# Recognition of an avidin family protein by a nanobody

The target, an avidin family protein from Bradyrhizobium, presents a site where aromatic and aliphatic side chains lie among polar groups and charges of both signs. A binder must cover the nonpolar surface while compensating the polar groups that it separates from water.

Target sequence: MAWIGSWRNQFGSILRITDDANGRIEGSFETALEDSGFYGQTVQVTGFHRGNCIGFVAVGSSATGDRVVSYTGLLRHGKMETAWFVVADQALSAASEGEPARLKPLNWWRAVTTNVDTFERI

Starting nanobody (VHH) sequence: QVQLVESGGALVQPGGSLRLSCAASGFTFSEAYMSWYRQAPGKEREWVAAIRSGGGRTSYEDSVKGRFTISRDDARNTVYLQMNSLKPEDTAVYYCAREENRDWSTKIYWGQGTQVTVSS

In silico complex, binder last:
């Protein structure tokens, strides 16, 4: 059960892997970022692993719009080093005085973003 | 605290050029994704250009491609927007932005803006 357990990224967000049988990954993700539109949600993740390699995806909907995120990662020195890509069709605009923020469509170049996360087992 | 201070906005004639600057502080600039937005009167703020860390990839909104160039100087913590072949449609307040991608979300930190006016 090399992957089962709780993993914390550099922001304190938690990935819980509950099943790694037969090369599969099942689990959930909870962001610790209080200013995220996903704060307070438990988002399901599903994917696969082979050897020290892991990949999983999740979907989410919030006031900041719909999105799909994919993680590809590698276990090295007891840490899960990952890169992720998120695609989102819309983004929340900055609010102005007297006007609420609203969802605005993104052109393709802005719809795809990426970053890296390091998860440590806890 | 993240601070972004734009400068260089002015009144110019159609066909003219301007260079905008944005001085940044309060974060590790060399690792940051930086962008420019603009907002014309009565319109929503729109993305114009972006540059990734490390002298990295640039991207542009279609209406400014070939005319605008985003660049950065990591030693001076400054991002630039060179604007050539300016048109009246480019008239707007231009905002420097730092975009932070964390846990599937983008948080945008804004500067105060600098006015660009293109008119005869």
């Amino acid at each position: 059960m090399a992957w089962i357990g709780s993993w914390r990224n550099q922001f304190g967000s938690i990935l819980r892997i509950t099943d790694d049988a037969n090369g599969r990954i099942e689990g959930s993700f909870e962001t610790a970022l209080e200013d995220s539109g996903f704060y307070g949600q438990t988002v399901q993740v599903t994917g696969f692993h082979r050897g020290n390699c892991i990949g999983f995806v999740a979907v989410g909907s919030s006031a900041t719009g719909d999105r799909v995120v994919s993680y590809t990662g590698l276990l090295r020195h007891g840490k899960m080093e990952t890169a992720w890509f998120v695609v989102a069709d819309q983004a929340l605009s900055a609010a102005s005085e007297g006007e609420p923020a609203r969802l605005k469509p993104l052109n393709w170049w802005r719809a795809v973003t990426t970053n890296v996360d390091t998860f440590e087992r806890i | 605290q993240v601070q972004l201070v734009e400068s260089g906005g002015a009144l110019v004639q159609p066909g003219g050029s301007l260079r905008l600057s944005c001085a940044a502080s309060g974060f590790t600039f060399s690792e940051a994704y930086m962008s420019w937005y603009r907002q014309a009167p009565g319109k929503e703020r729109e993305w114009v250009a972006a540059i990734r860390s490390g002298g990295g990839r640039t991207s542009y909104e279609d209406s400014v491609k070939g005319r605008f160039t985003i660049s950065r100087d990591d030693a001076r913590n400054t991002v630039y927007l060179q604007m050539n072949s300016l048109k009246p449609e480019d008239t707007a307040v231009y905002y420097c932005a730092r975009e932070e991608n964390r846990d599937w979300s983008t948080k945008i930190y804004w500067g105060q803006g600098t006015q660009v006016t293109v008119s005869s």

Numbering is sequential along each chain and follows no antibody convention. All structures and outcomes here express a computational model's view of the interface, and none is a laboratory measurement. Each trial makes one replacement in the baseline, the best design so far.

## 1. G54N

G54N, in the binder's CDR2 loop, leaves predicted affinity about the same. The starting design has no reliably modelled position on the target, and the new asparagine finds no consistent partner. The added amide appears to offer little, and glycine stays.

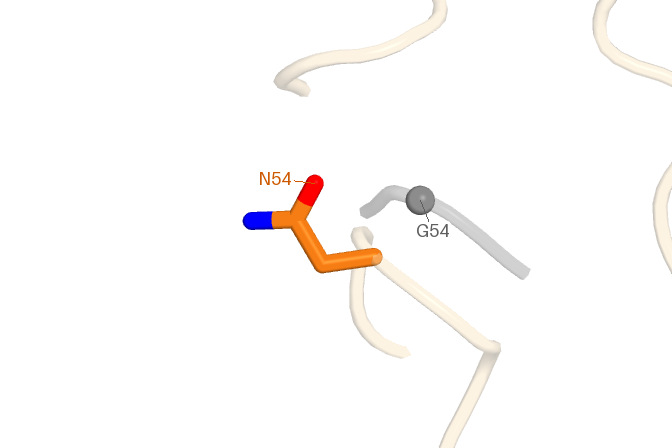
G54N is shown with the old side chain in gray and the new in orange; target residues, blue in other close-ups, are too distant to be drawn. Each close-up shows one of several predicted models, with close polar atoms joined by dashes; the description keeps to bonds found in a majority of the models.

## 2. D103W

With D103W, in CDR3, predicted affinity decreases. A small carboxylate gives way to a bulky indole, but neither complex is modelled firmly enough to separate the effects of size and charge. The baseline keeps aspartate.

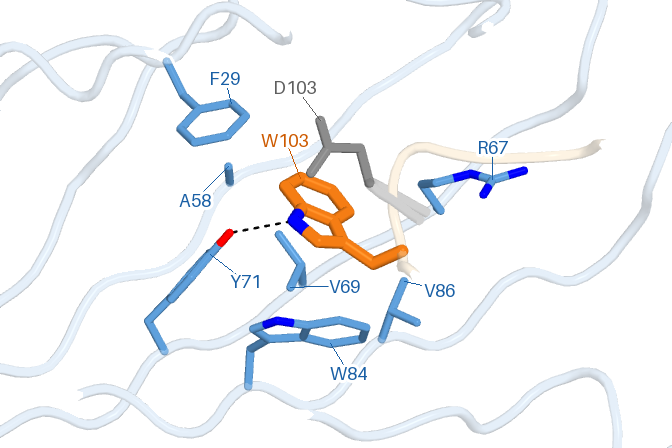
D103W is shown with the old binder laid onto the new pose, near target F29, Y71 and W84.

## 3. S105T

The CDR3 replacement S105T scores about level with the baseline and is not adopted. Threonine preserves the hydroxyl and adds a methyl group, and the binder's placement remains uncertain.

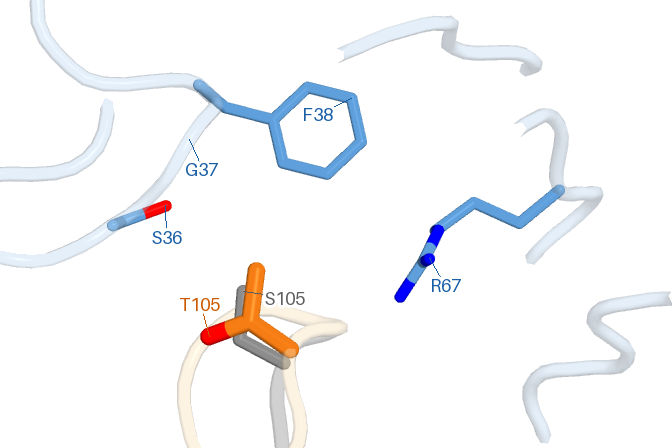
S105T appears beside target S36, G37, F38 and R67.

## 4. D103Q

D103Q is inferior by the score and is set aside. Glutamine is polar but longer than aspartate and, like tryptophan, neutral. The two results suggest that the charge matters, although no dependable contacts support that inference.

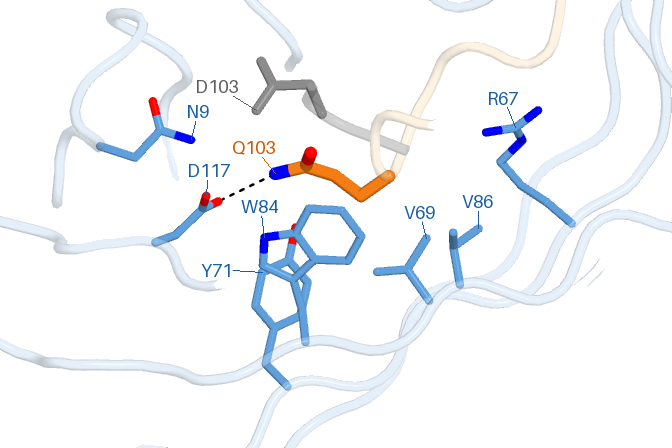
D103Q is drawn among target residues including N9, Y71, W84 and D117.

## 5. R102I

For R102I, in the binder's CDR3, predicted affinity is lower, so arginine stays. A long cationic side chain becomes a branched hydrocarbon, but the poses are too uncertain to show what is lost.

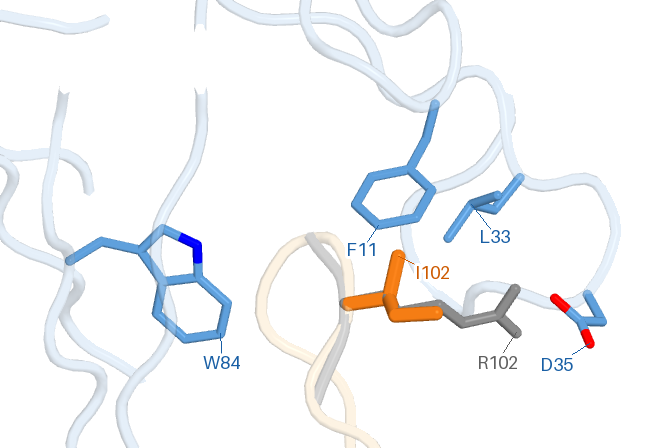
Binder R102I is shown with target F11, L33, D35 and W84.

## 6. S105A

S105A scores below the baseline and is discarded. Neither design settles into a trustworthy pose. Alanine lacks the hydroxyl shared by serine and threonine, which may indicate that this position prefers a polar group.

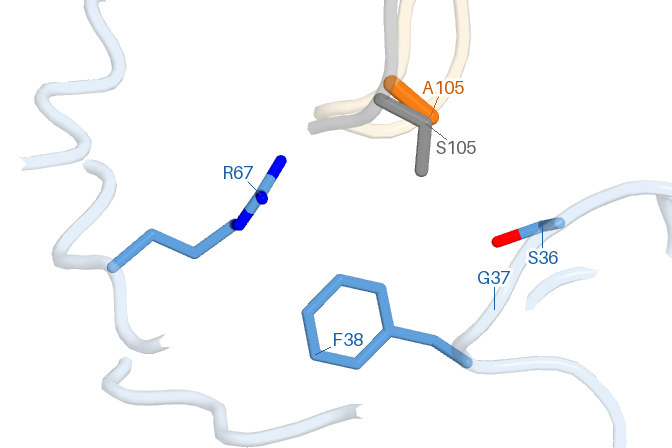
S105A is drawn near target S36, G37, F38 and R67.

## 7. E99R

Predicted affinity falls with E99R, a charge reversal in CDR3. The geometry is unresolved before and after, so contacts cannot explain the result. Glutamate is retained.

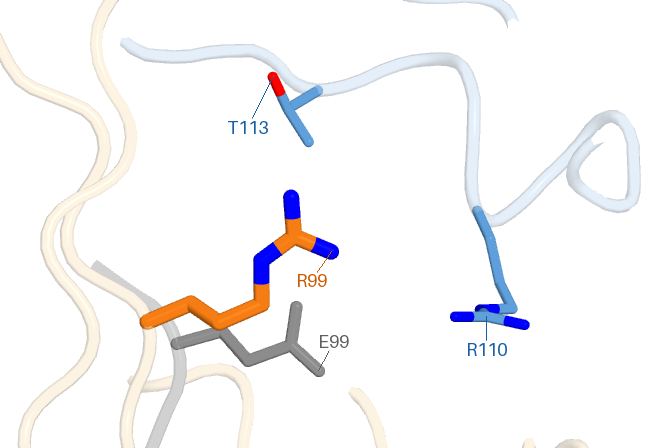
E99R appears with target R110 and T113.

## 8. S105D

With S105D, the modelled interface improves. Whereas the serine design cannot be placed reliably, aspartate forms a salt bridge with target R67 and a hydrogen bond to the backbone of target G37.

A carboxylate can accept hydrogen bonds while pairing with a cation, and this probably helps anchor CDR3. The interpretation fits the series: alanine's side chain can do neither, while serine and threonine offer hydrogen bonding without charge. S105D enters the baseline.

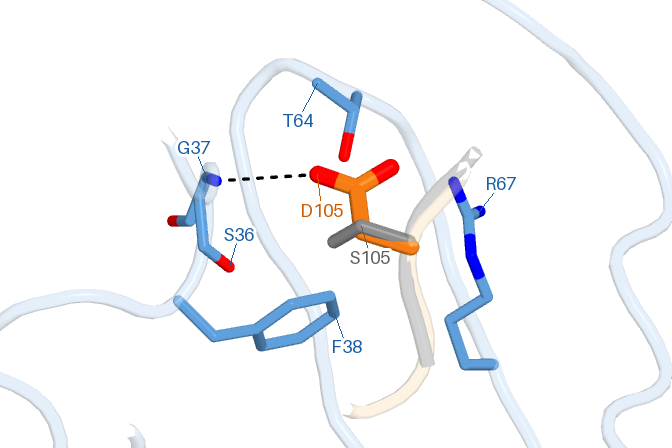
S105D is shown with target S36, G37, F38, T64 and R67.

## 9. E100D

E100D, also in CDR3, lowers predicted affinity and is not kept. Binder E100 has no persistent target contact, yet shortening it by one methylene leaves the pose in doubt. Direct contacts do not explain this; an effect on loop shape is possible.

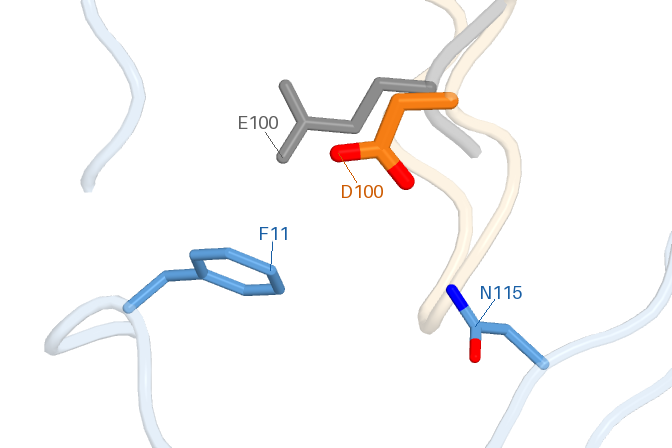
The E100D variant is laid onto the earlier design's pose, near target F11 and N115.

## 10. R102M

The binder replacement R102M scores far below the baseline. Arginine rests against target F11 and L33 and forms a salt bridge with target D35, whereas the methionine design has no dependable placement.

Methionine could imitate arginine's hydrocarbon stem but not its charged tip. Since isoleucine is also unfavorable, nonpolar bulk alone seems insufficient here. Arginine remains.

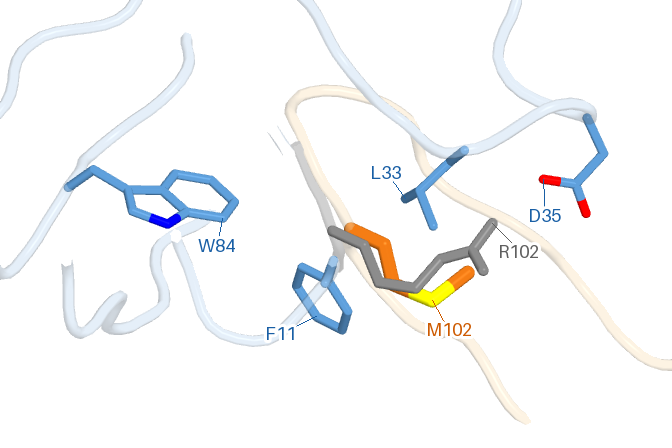
Binder R102M is drawn beside target F11, L33, D35 and W84.

## 11. R57S

Predicted affinity increases with R57S, in CDR2. Arginine only grazes target W109, while serine makes a hydrogen bond to it. A short hydroxyl side chain plausibly fits beside this tryptophan more readily than a long, flexible cation. R57S joins S105D in the baseline.

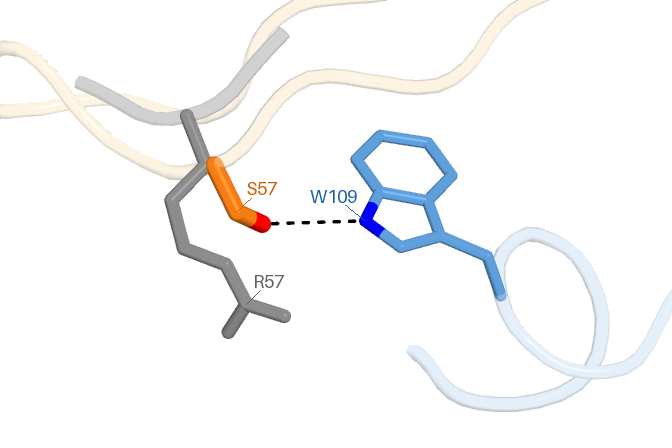
R57S is shown next to target W109.

## 12. N101H

N101H, in CDR3, is far superior by the score. The local contacts are unchanged: both residues lie against target T113 and make a backbone hydrogen bond to target N115. Farther along the loop, however, binder W104 gains contact with target F38.

The imidazole may favor a loop shape that brings these two aromatic side chains together, although the contacts at position 101 do not themselves explain so large a gain. N101H is carried forward.

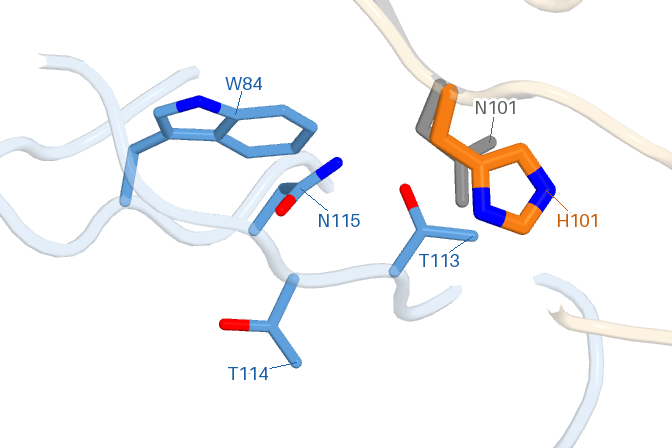
N101H appears with target W84, T113, T114 and N115.

## 13. H101P

The modelled interface deteriorates with H101P. Proline retains the contact with target T113 and the backbone hydrogen bond to target N115, and adds packing against target W84. Its ring restricts the backbone, which may cost more than the extra contact returns. Histidine stays.

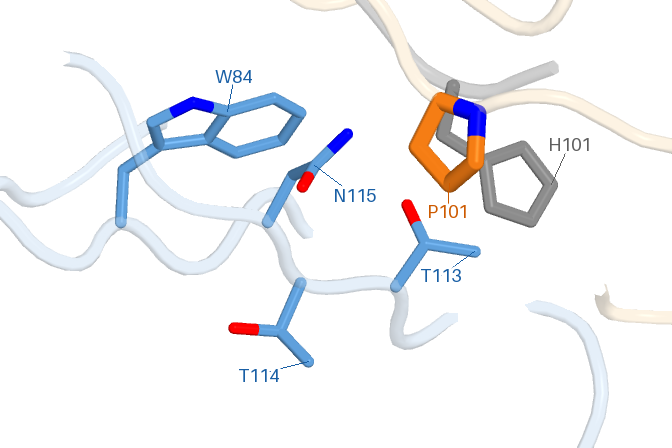
H101P is drawn with target W84, T113, T114 and N115.

## 14. S57R

S57R, which restores the original CDR2 residue, makes predicted affinity much lower. Serine's hydrogen bond to target W109 disappears, and arginine finds no lasting partner. Binder Y33 and A50 also lose their packing against that tryptophan, and binder R52 loses its hydrogen bond to the tryptophan's backbone.

A new salt bridge between binder E99 and target R110 does not compensate. Arginine is thus disfavored in both backgrounds tested, and here it appears to unsettle a whole cluster of contacts. Serine is retained.

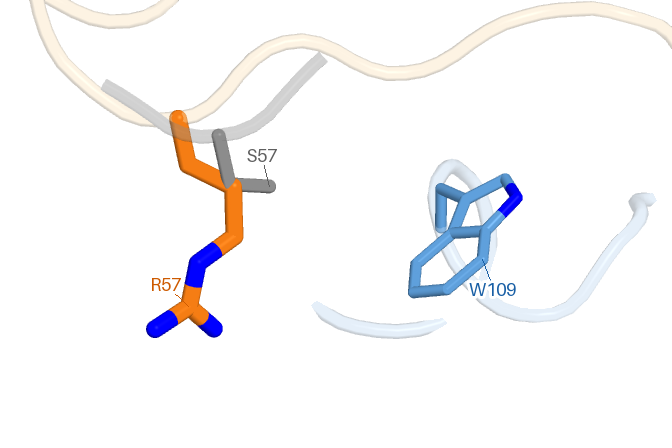
S57R is shown beside target W109.

## 15. D103N

D103N scores below the baseline. Aspartate hydrogen-bonds to target N9, S13 and T31 and nestles against target F29, T31 and L33, despite the nearby negative charge of target D117. Asparagine instead hydrogen-bonds to target Y71 and D117 and touches target W84.

The change spreads along CDR3. Binder W104 gains packing against target V59 and R67, but binder H101 loses its backbone hydrogen bond to target N115. Binder D105 loses its bond to target G37 and its packing against target T64, and approaches the like charge of target D35.

Relieving one apparent repulsion therefore seems to disturb a larger network. All three neutral replacements are unfavorable, suggesting that the carboxylate helps position the loop. Aspartate stays.

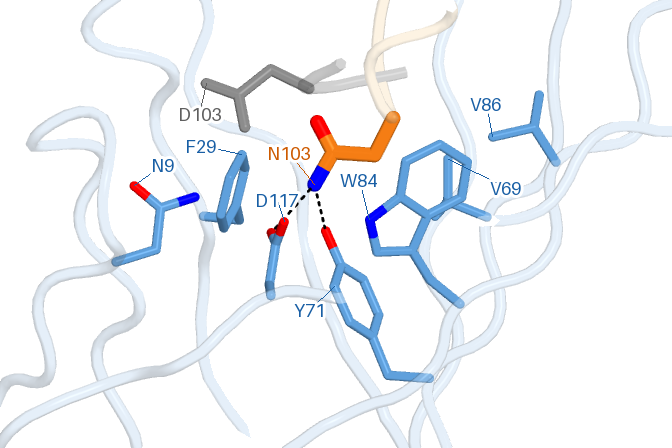
D103N is shown among target residues including N9, F29, Y71, W84 and D117.

## 16. Y33D

Y33D, in CDR1, leaves predicted affinity essentially unchanged. Tyrosine lies against target W109, whereas aspartate makes no regular target contact. That packing appears dispensable, perhaps because other binder residues also engage the tryptophan. The baseline keeps tyrosine.

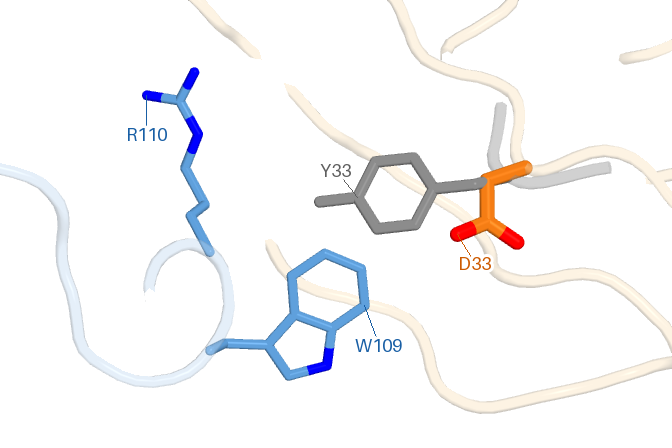
Y33D is drawn near target W109 and R110.

## The resulting design

The best design overall is that of trial 12, which combines R57S, N101H and S105D. Its predicted affinity is far higher than that of the start, and its interface is modelled with confidence.

Final sequence: QVQLVESGGALVQPGGSLRLSCAASGFTFSEAYMSWYRQAPGKEREWVAAIRSGGGSTSYEDSVKGRFTISRDDARNTVYLQMNSLKPEDTAVYYCAREEHRDWDTKIYWGQGTQVTVSS

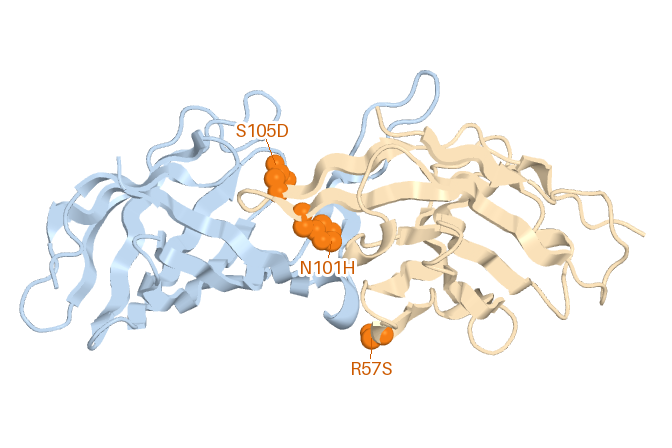
The whole final complex is shown with the target pale blue, the binder pale orange and the side chains that differ from the start as orange spheres.

## What this target wants from a binder

The predictions favor an interface centered on binder residues 101 to 105. Histidine is preferred at 101, against target T113, and arginine at 102, where it combines packing with a salt bridge to target D35. Aspartate suits both 103, among target N9, S13 and T31, and 105, beside target G37 and R67. Between them, binder W104 contacts a nonpolar cluster of target F29, F38, V43, A58 and V69 and hydrogen-bonds to target Y71. This suggests a place for a large aromatic side chain, though no alternative is tested.

A second patch surrounds target W109, where the predictions favor a small hydrogen-bonding residue at binder position 57, alongside binder A50, R52 and S59. Additional modelled contacts, untested by replacement, join binder Y37 and W47 to target R110, binder E44 to target R102 and K104, and binder K107 to target D35.

Binder positions 33 and 54 each tolerate the one replacement tried. The predictions disfavor arginine at 57 or 99, a shorter acid at 100, proline at 101, nonpolar substitutes at 102, neutral ones at 103 and alanine at 105.